Biochemist: The target is a TOBE domain-containing protein from Campylobacterales: MKTSARNELKGTISEIKTGQINSEVVLSIGSGIVIKSVITNESVDEMELSVGDTAYAIIKAPFVMVAKDKPTNISTRNIIETKVTEVKNGMVNSELKLAMGSQTLTAVITEDAVEDLHFNVGDTVYALIKANFIILAK

The starting minibinder is: SNNFNLEVDESDVKWLLEMLEGGLKSQLKLMAEAEPQMISYFRQLLAAAGYSEEEVEEIMEEILNQ

Co-folded model of the target and the binder:
Amino acid sequence: MKTSARNELKGTISEIKTGQINSEVVLSIGSGIVIKSVITNESVDEMELSVGDTAYAIIKAPFVMVAKDKPTNISTRNIIETKVTEVKNGMVNSELKLAMGSQTLTAVITEDAVEDLHFNVGDTVYALIKANFIILAK
Amino acid sequence: SNNFNLEVDESDVKWLLEMLEGGLKSQLKLMAEAEPQMISYFRQLLAAAGYSEEEVEEIMEEILNQ
């Protein structure tokens, strides 16, 4: 199983919140779901990002964390309710497919974590994606 | 294209400590395998959290030997 598998979520930039050094870019990916990314102001300028642009959120599968219960009081900005549609067990790692509206997220976690936490097809789980671990592409 | 925004700030330190407290060292290893620059990032966050050089290396060895 490849640990480099990645997600490419197509959306429309709905907001850019400019800070001193960094900007939070909010990407609407349909079904009322948004993805929040944090990139440098320099990157916003170089890519010429504007509200209304089509863009892609790129997230490598190991950077999609999964929790069975909705976490509270955590620093991660993306907490997305999903449904497990597939569990592919490997010798060391397992790949989960998570339905998120009309799109699918792939997460890679250890086989032991799947066994310990009992992730099964049909479960409602929460995808956790730290905003600065998202790469934006236009 | 783009690179991760790997600035070291207090929220990133908190995030890493949450991962360690939650027993998620194996996930941190998977991140480092997928993106090797995460190794130096984790070291920087641990140093910012106040761990000594020796403690940082011990924690990093635990992560990478999952």

Every structure and binding outcome here is a prediction from a modelled interface, not a measurement.

With the starting design as our template, is binding lost with L to F at position 30?

Structural biologist: Yes, predicted binding declines sharply. L30, in the binder's second helix, rests against target N93, V108 and I109. With phenylalanine, the binder cannot be placed reliably, perhaps because the ring is too bulky for this site.

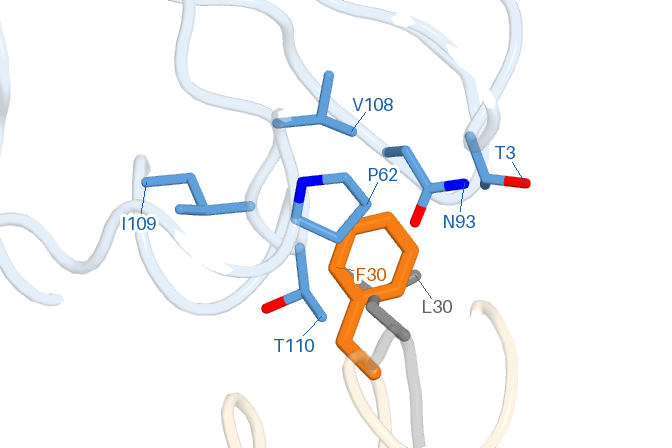
L to F at position 30, with the old side chain gray, the new one orange, and target residues including N93, V108 and I109 blue. In every panel, a dashed line is a polar contact in that particular model; only those that persist from model to model count as bonds in the text.

Biochemist: Does L to N at position 30 impair binding?

Structural biologist: Yes, modelled binding is impaired. Asparagine trades leucine's packing for a hydrogen bond to the backbone of target V108. Binder Q27 also shifts its hydrogen bonding from the backbone of target P62 and V108 to that of V66. The new bonds apparently cannot replace a good nonpolar fit.

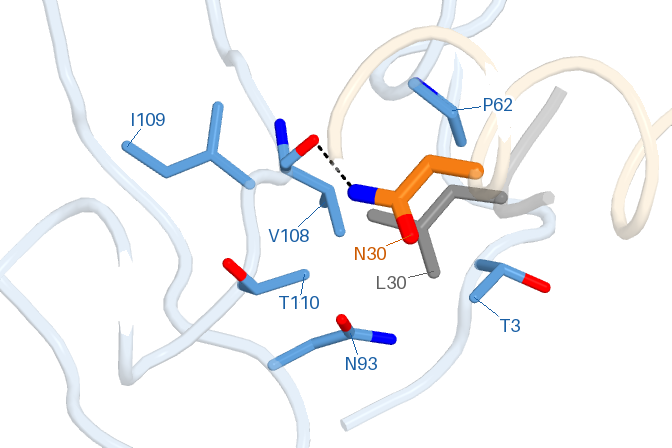
L to N at position 30, with target N93, V108 and I109.

Biochemist: Is complex formation favoured or disfavoured by A to L at position 34?

Structural biologist: Strongly disfavoured, in the prediction. A34, in helix 2, touches target P62, and its backbone hydrogen-bonds to target K60. Leucine keeps the P62 contact but loses that bond, suggesting that a larger side chain holds the backbone away.

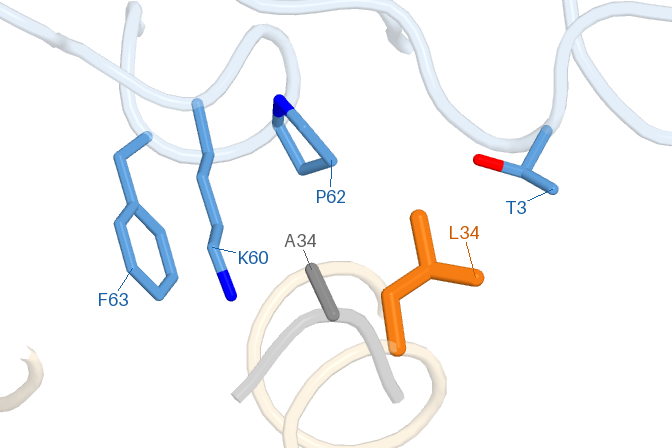
A to L at position 34, with target K60, P62 and F63.

Biochemist: Is binding preserved, improved or reduced following N to H at position 2?

Structural biologist: It is predicted to be preserved, and the template keeps asparagine. This loop residue lies against target M47, I135 and L136 and hydrogen-bonds to the L136 backbone, whereas histidine only grazes I135. Those contacts near the chain's end seem to contribute little.

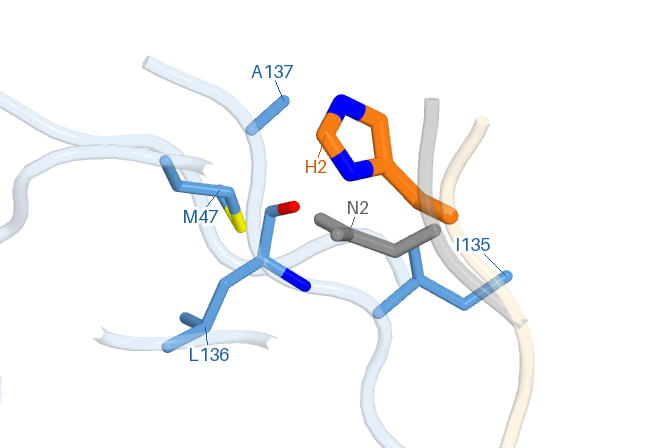
N to H at position 2, with target M47, I135 and L136.

Biochemist: If L to M at position 30 were the only difference from the template, would binding remain the same?

Structural biologist: No, it would be expected to decrease. Methionine still meets target N93 and I109 but exchanges V108 for T110. Binder Q27 again shifts to the target V66 backbone, and binder A34 loses its bond to target K60. Shape appears to matter here as well as hydrophobicity.

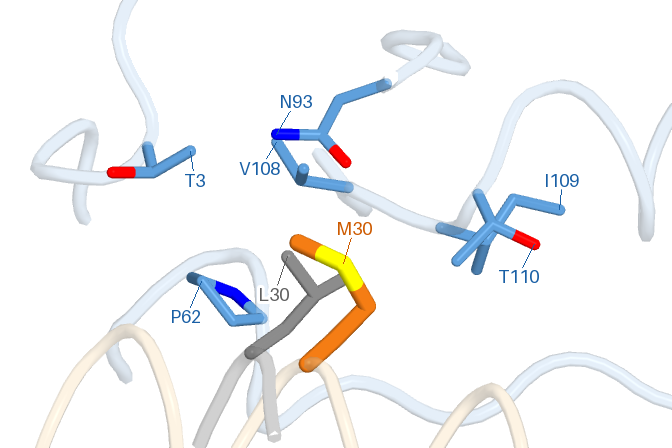
L to M at position 30, with target N93, V108, I109 and T110.

Biochemist: Is binding lost with A to Q at position 34?

Structural biologist: Yes, computed binding declines, though less than with leucine. Glutamine likewise touches target P62 and loses the backbone bond to target K60, while binder Q27 loses its bonds to target P62 and V108. Both substitutions point to limited room, whatever the polarity.

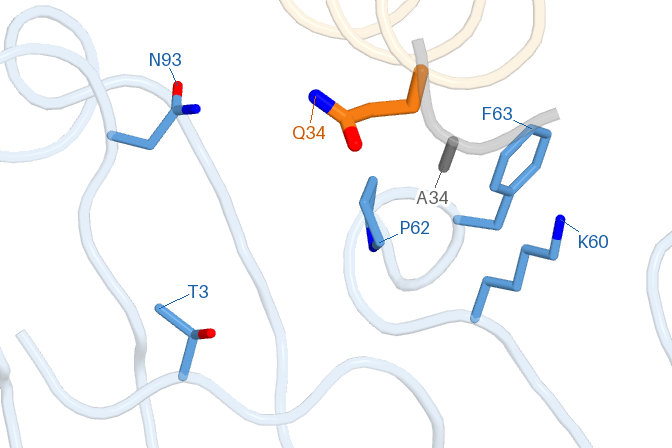
A to Q at position 34, with target K60, P62 and F63.

Biochemist: Does E to H at position 7 impair binding?

Structural biologist: No, predicted binding is left intact, and the template is unchanged. The loop glutamate hydrogen-bonds to target N22, while histidine merely brushes target I21. That bond looks dispensable, as polar contacts often are when water can replace them.

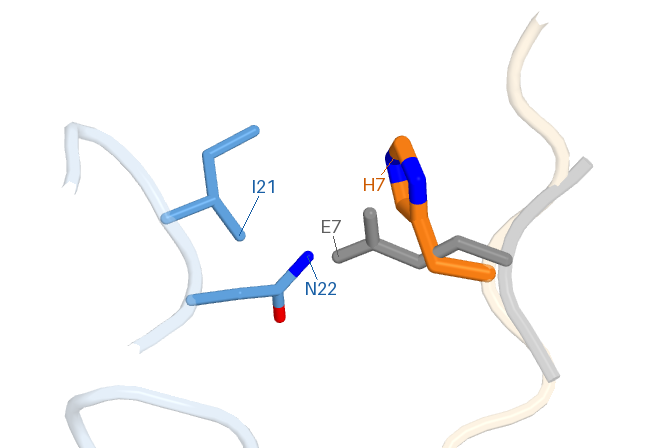
E to H at position 7, with target I21 and N22.

Biochemist: Does F to K at position 4 favour or disfavour the complex?

Structural biologist: It disfavours the modelled complex. F4 reaches from the binder's opening loop to target F63, F133 and I135. Lysine finds no lasting contact, binder N5 loses its backbone bonds to target N132, and binder L6 leaves target F133. A charged side chain probably cannot anchor the loop on this hydrophobic patch.

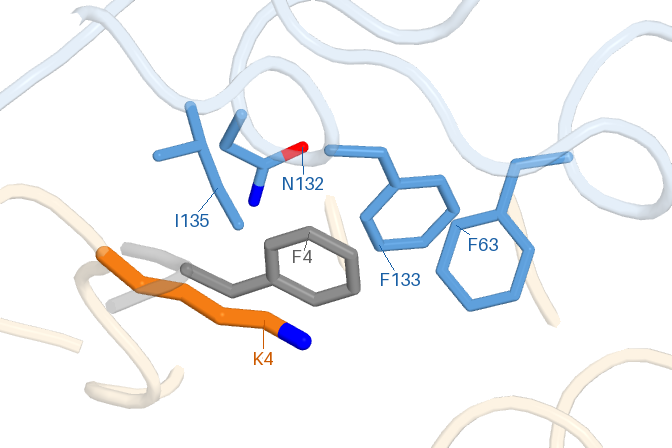
F to K at position 4, with target F63, N132, F133 and I135.

Biochemist: After M to W at position 31, is binding preserved, improved or reduced?

Structural biologist: Greatly reduced, by prediction. M31, in helix 2, nestles against target F63 and M65. The tryptophan variant has no dependable bound arrangement, so I can only infer that its rigid rings do not fit where flexible methionine does.

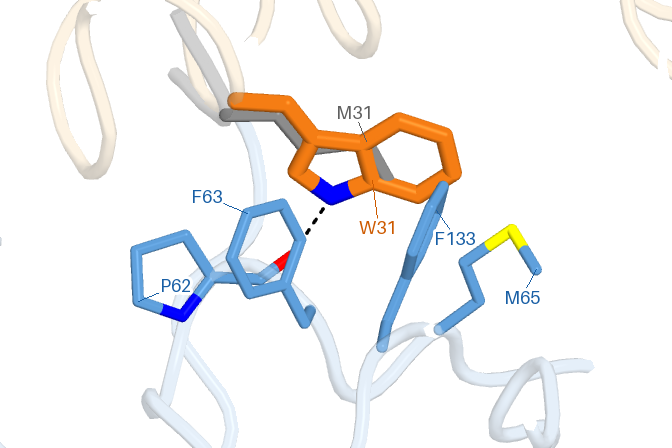
M to W at position 31, with target F63, M65 and F133.

Biochemist: With E to D at position 18 as the only change, would binding remain the same?

Structural biologist: Yes, predicted binding would stay about the same, so the template retains glutamate. Either acid, in helix 1, only skims target N73, I74 and S75. Shortening the side chain keeps the charge and seems to disturb little.

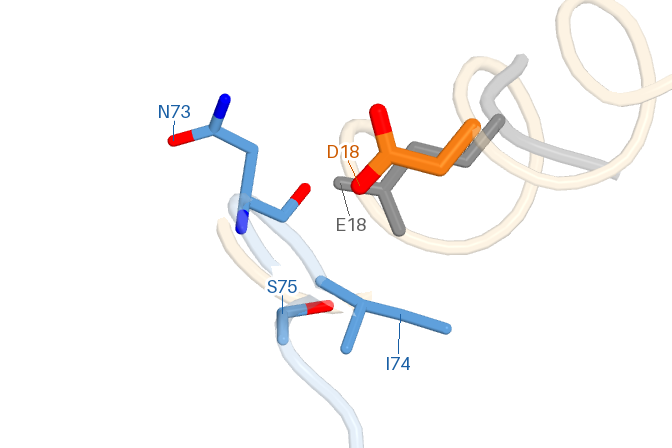
E to D at position 18, with target N73, I74 and S75.

Biochemist: Is binding lost with M to E at position 31?

Structural biologist: Yes, modelled binding falls steeply. Glutamate keeps methionine's contact with target F63 but loses target M65. Placing a carboxylate against these nonpolar residues probably strips away its water without supplying a partner for the charge.

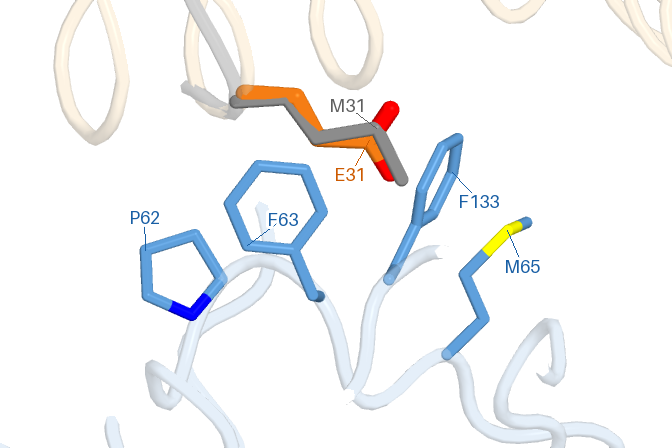
M to E at position 31, with target F63, M65 and F133.

Biochemist: Does L to F at position 6 impair binding?

Structural biologist: Yes, it is predicted to. The loop leucine leans on target F133, but phenylalanine makes no consistent contact. Binder F4 also loses target F63, and binder N5 loses its backbone bonds to target N132. The ring seems to displace the loop, despite a new bond from binder N3 to the target L136 backbone.

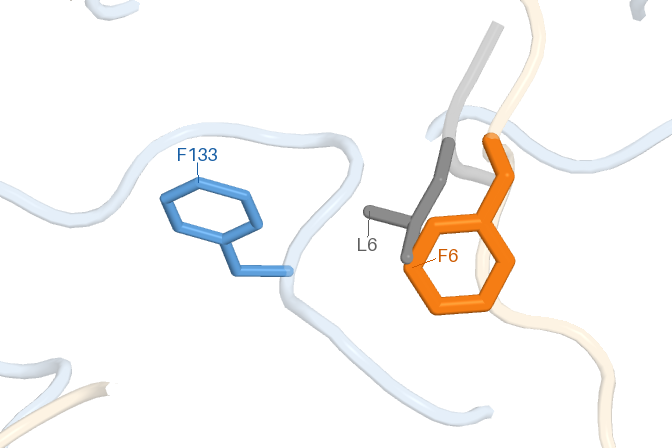
L to F at position 6, with target F133.

Biochemist: Is complex formation favoured or disfavoured by S to E at position 11?

Structural biologist: Favoured in the prediction, and this variant becomes the template. Serine, in helix 1, scarcely reaches target S75 and K130. The longer, negatively charged glutamate forms a salt bridge with target R77, which probably explains the gain. Binder D12 also settles against K130, although binder L6 loses target F133.

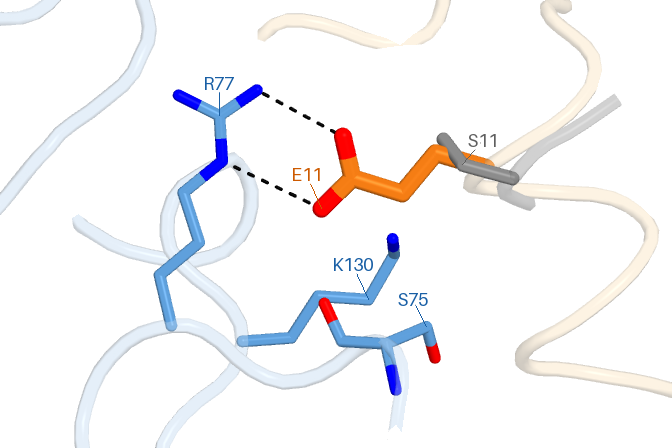
S to E at position 11, with target S75, R77 and K130.

Biochemist: Is binding preserved, improved or reduced following F to L at position 4?

Structural biologist: Computed binding improves, so L4 joins E11 in the template. Leucine gives up target F63 but keeps F133 and I135, and binder N5 gains a hydrogen bond to the target V38 backbone. Unlike lysine, leucine preserves the hydrophobic anchor, and its smaller size may let the loop sit better.

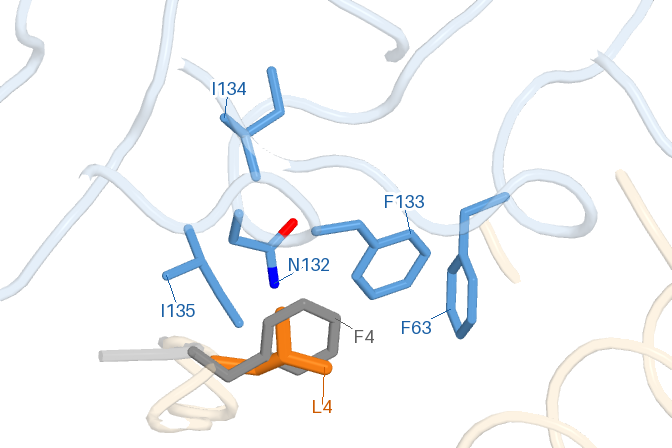
F to L at position 4, with target F63, F133 and I135.

Biochemist: If L to E at position 30 were the only difference from this template, would binding remain the same?

Structural biologist: No, predicted binding would drop substantially. Leucine here contacts target N93, I109 and T110. Glutamate lies against target P62, V108 and I109 and hydrogen-bonds to N93, while binder Q27 loses its bond to the P62 backbone. The cost of burying a charge likely outweighs the new contacts.

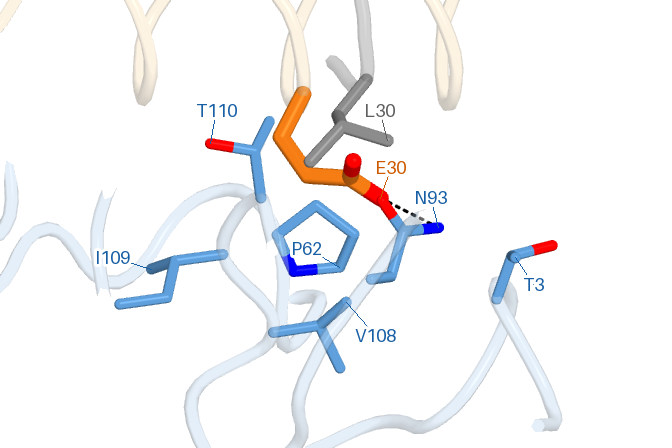
L to E at position 30, with target P62, N93, V108 and I109.

Biochemist: Is binding lost with Q to K at position 37?

Structural biologist: No, it's preserved in the model, and the template keeps glutamine. Neither side chain at this helix 3 position engages the target persistently, which presumably explains why the added charge matters little.

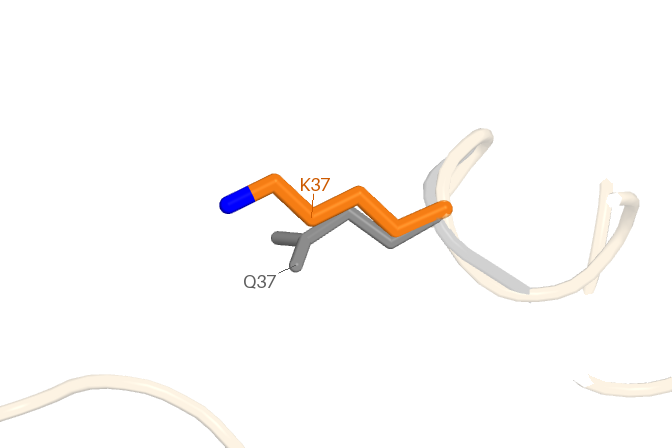
Q to K at position 37, with no target residue near enough to show.

Biochemist: Does S to P at position 26 impair binding?

Structural biologist: No, it improves predicted binding, and proline enters the template. Serine, in helix 2, sits against target T110, which proline touches only lightly, and binder L6 regains target F133. These contacts do not clearly explain the gain. Proline may help by restricting the backbone to a suitable shape.

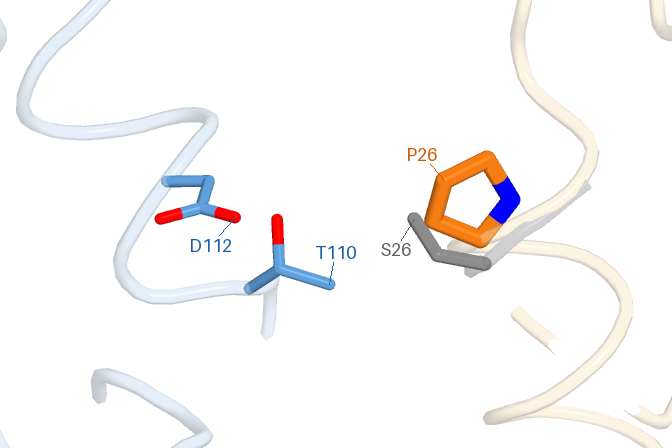
S to P at position 26, with target T110 and D112.

Biochemist: Is the complex favoured or disfavoured by W to F at position 15?

Structural biologist: Disfavoured, as modelled, so tryptophan stays. W15, in helix 1, lies against target K130 and F133. Phenylalanine keeps both and adds target M65 and T76, while binder Q27 loses its contact with M65. The contacts alone do not explain the decline, though the broader tryptophan ring may fill the space better.

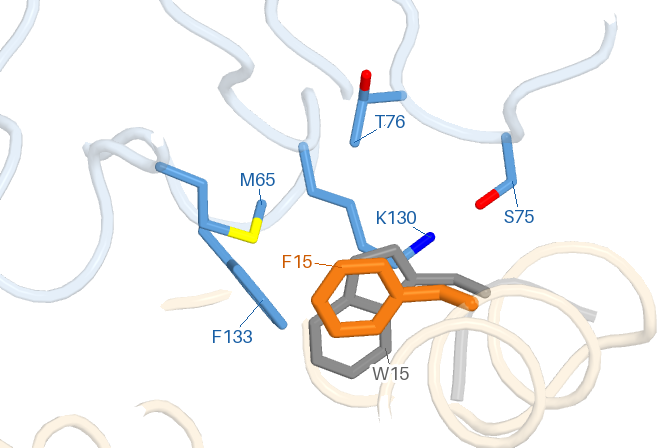
W to F at position 15, with target M65, T76, K130 and F133.

Biochemist: Which design comes out best overall?

Structural biologist: The one combining F to L at position 4, S to E at position 11 and S to P at position 26. It is predicted to bind far better than the start, with a confidently modelled interface. Its sequence is: SNNLNLEVDEEDVKWLLEMLEGGLKPQLKLMAEAEPQMISYFRQLLAAAGYSEEEVEEIMEEILNQ

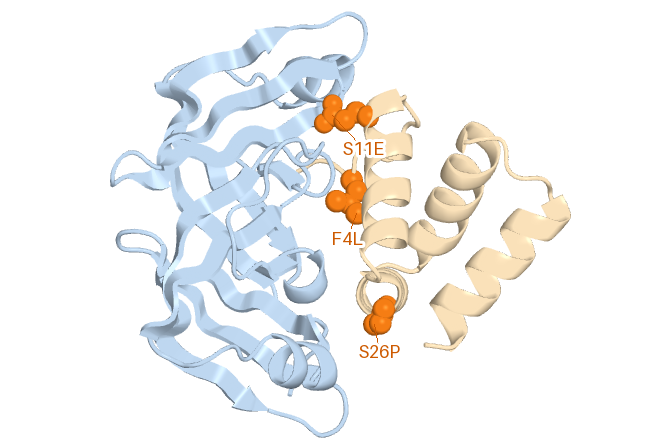
The final complex, with the target pale blue, the binder pale orange and the substituted side chains as orange spheres.

Biochemist: What does this target want from a binder?

Structural biologist: The predictions favour closely fitted nonpolar side chains in helix 2: leucine at 30 against target N93, V108, I109 and T110, methionine at 31 against target F63 and M65, and a small alanine at 34 beside target P62. Target F133 gathers another cluster, where leucine at binder positions 4 and 6 and tryptophan at 15 are preferred. Binder M38 and Y41 also touch it, though no variant tests them.

Among polar contacts, the predictions favour glutamate at 11, paired with target R77. Binder D12 and E35 form salt bridges with target K130 and K60, respectively, and binder N5 and Q27 hydrogen-bond to the target backbone, but these too are untested. Proline is favoured at 26, while positions 2, 7, 18 and 37 tolerate the substitutions tried.

The predictions argue against charge at the hydrophobic anchors 4, 30 and 31, aromatic rings at 6, 30 and 31, larger residues at 34 and a smaller ring at 15. At position 30, even similarly sized methionine and asparagine fall short of leucine.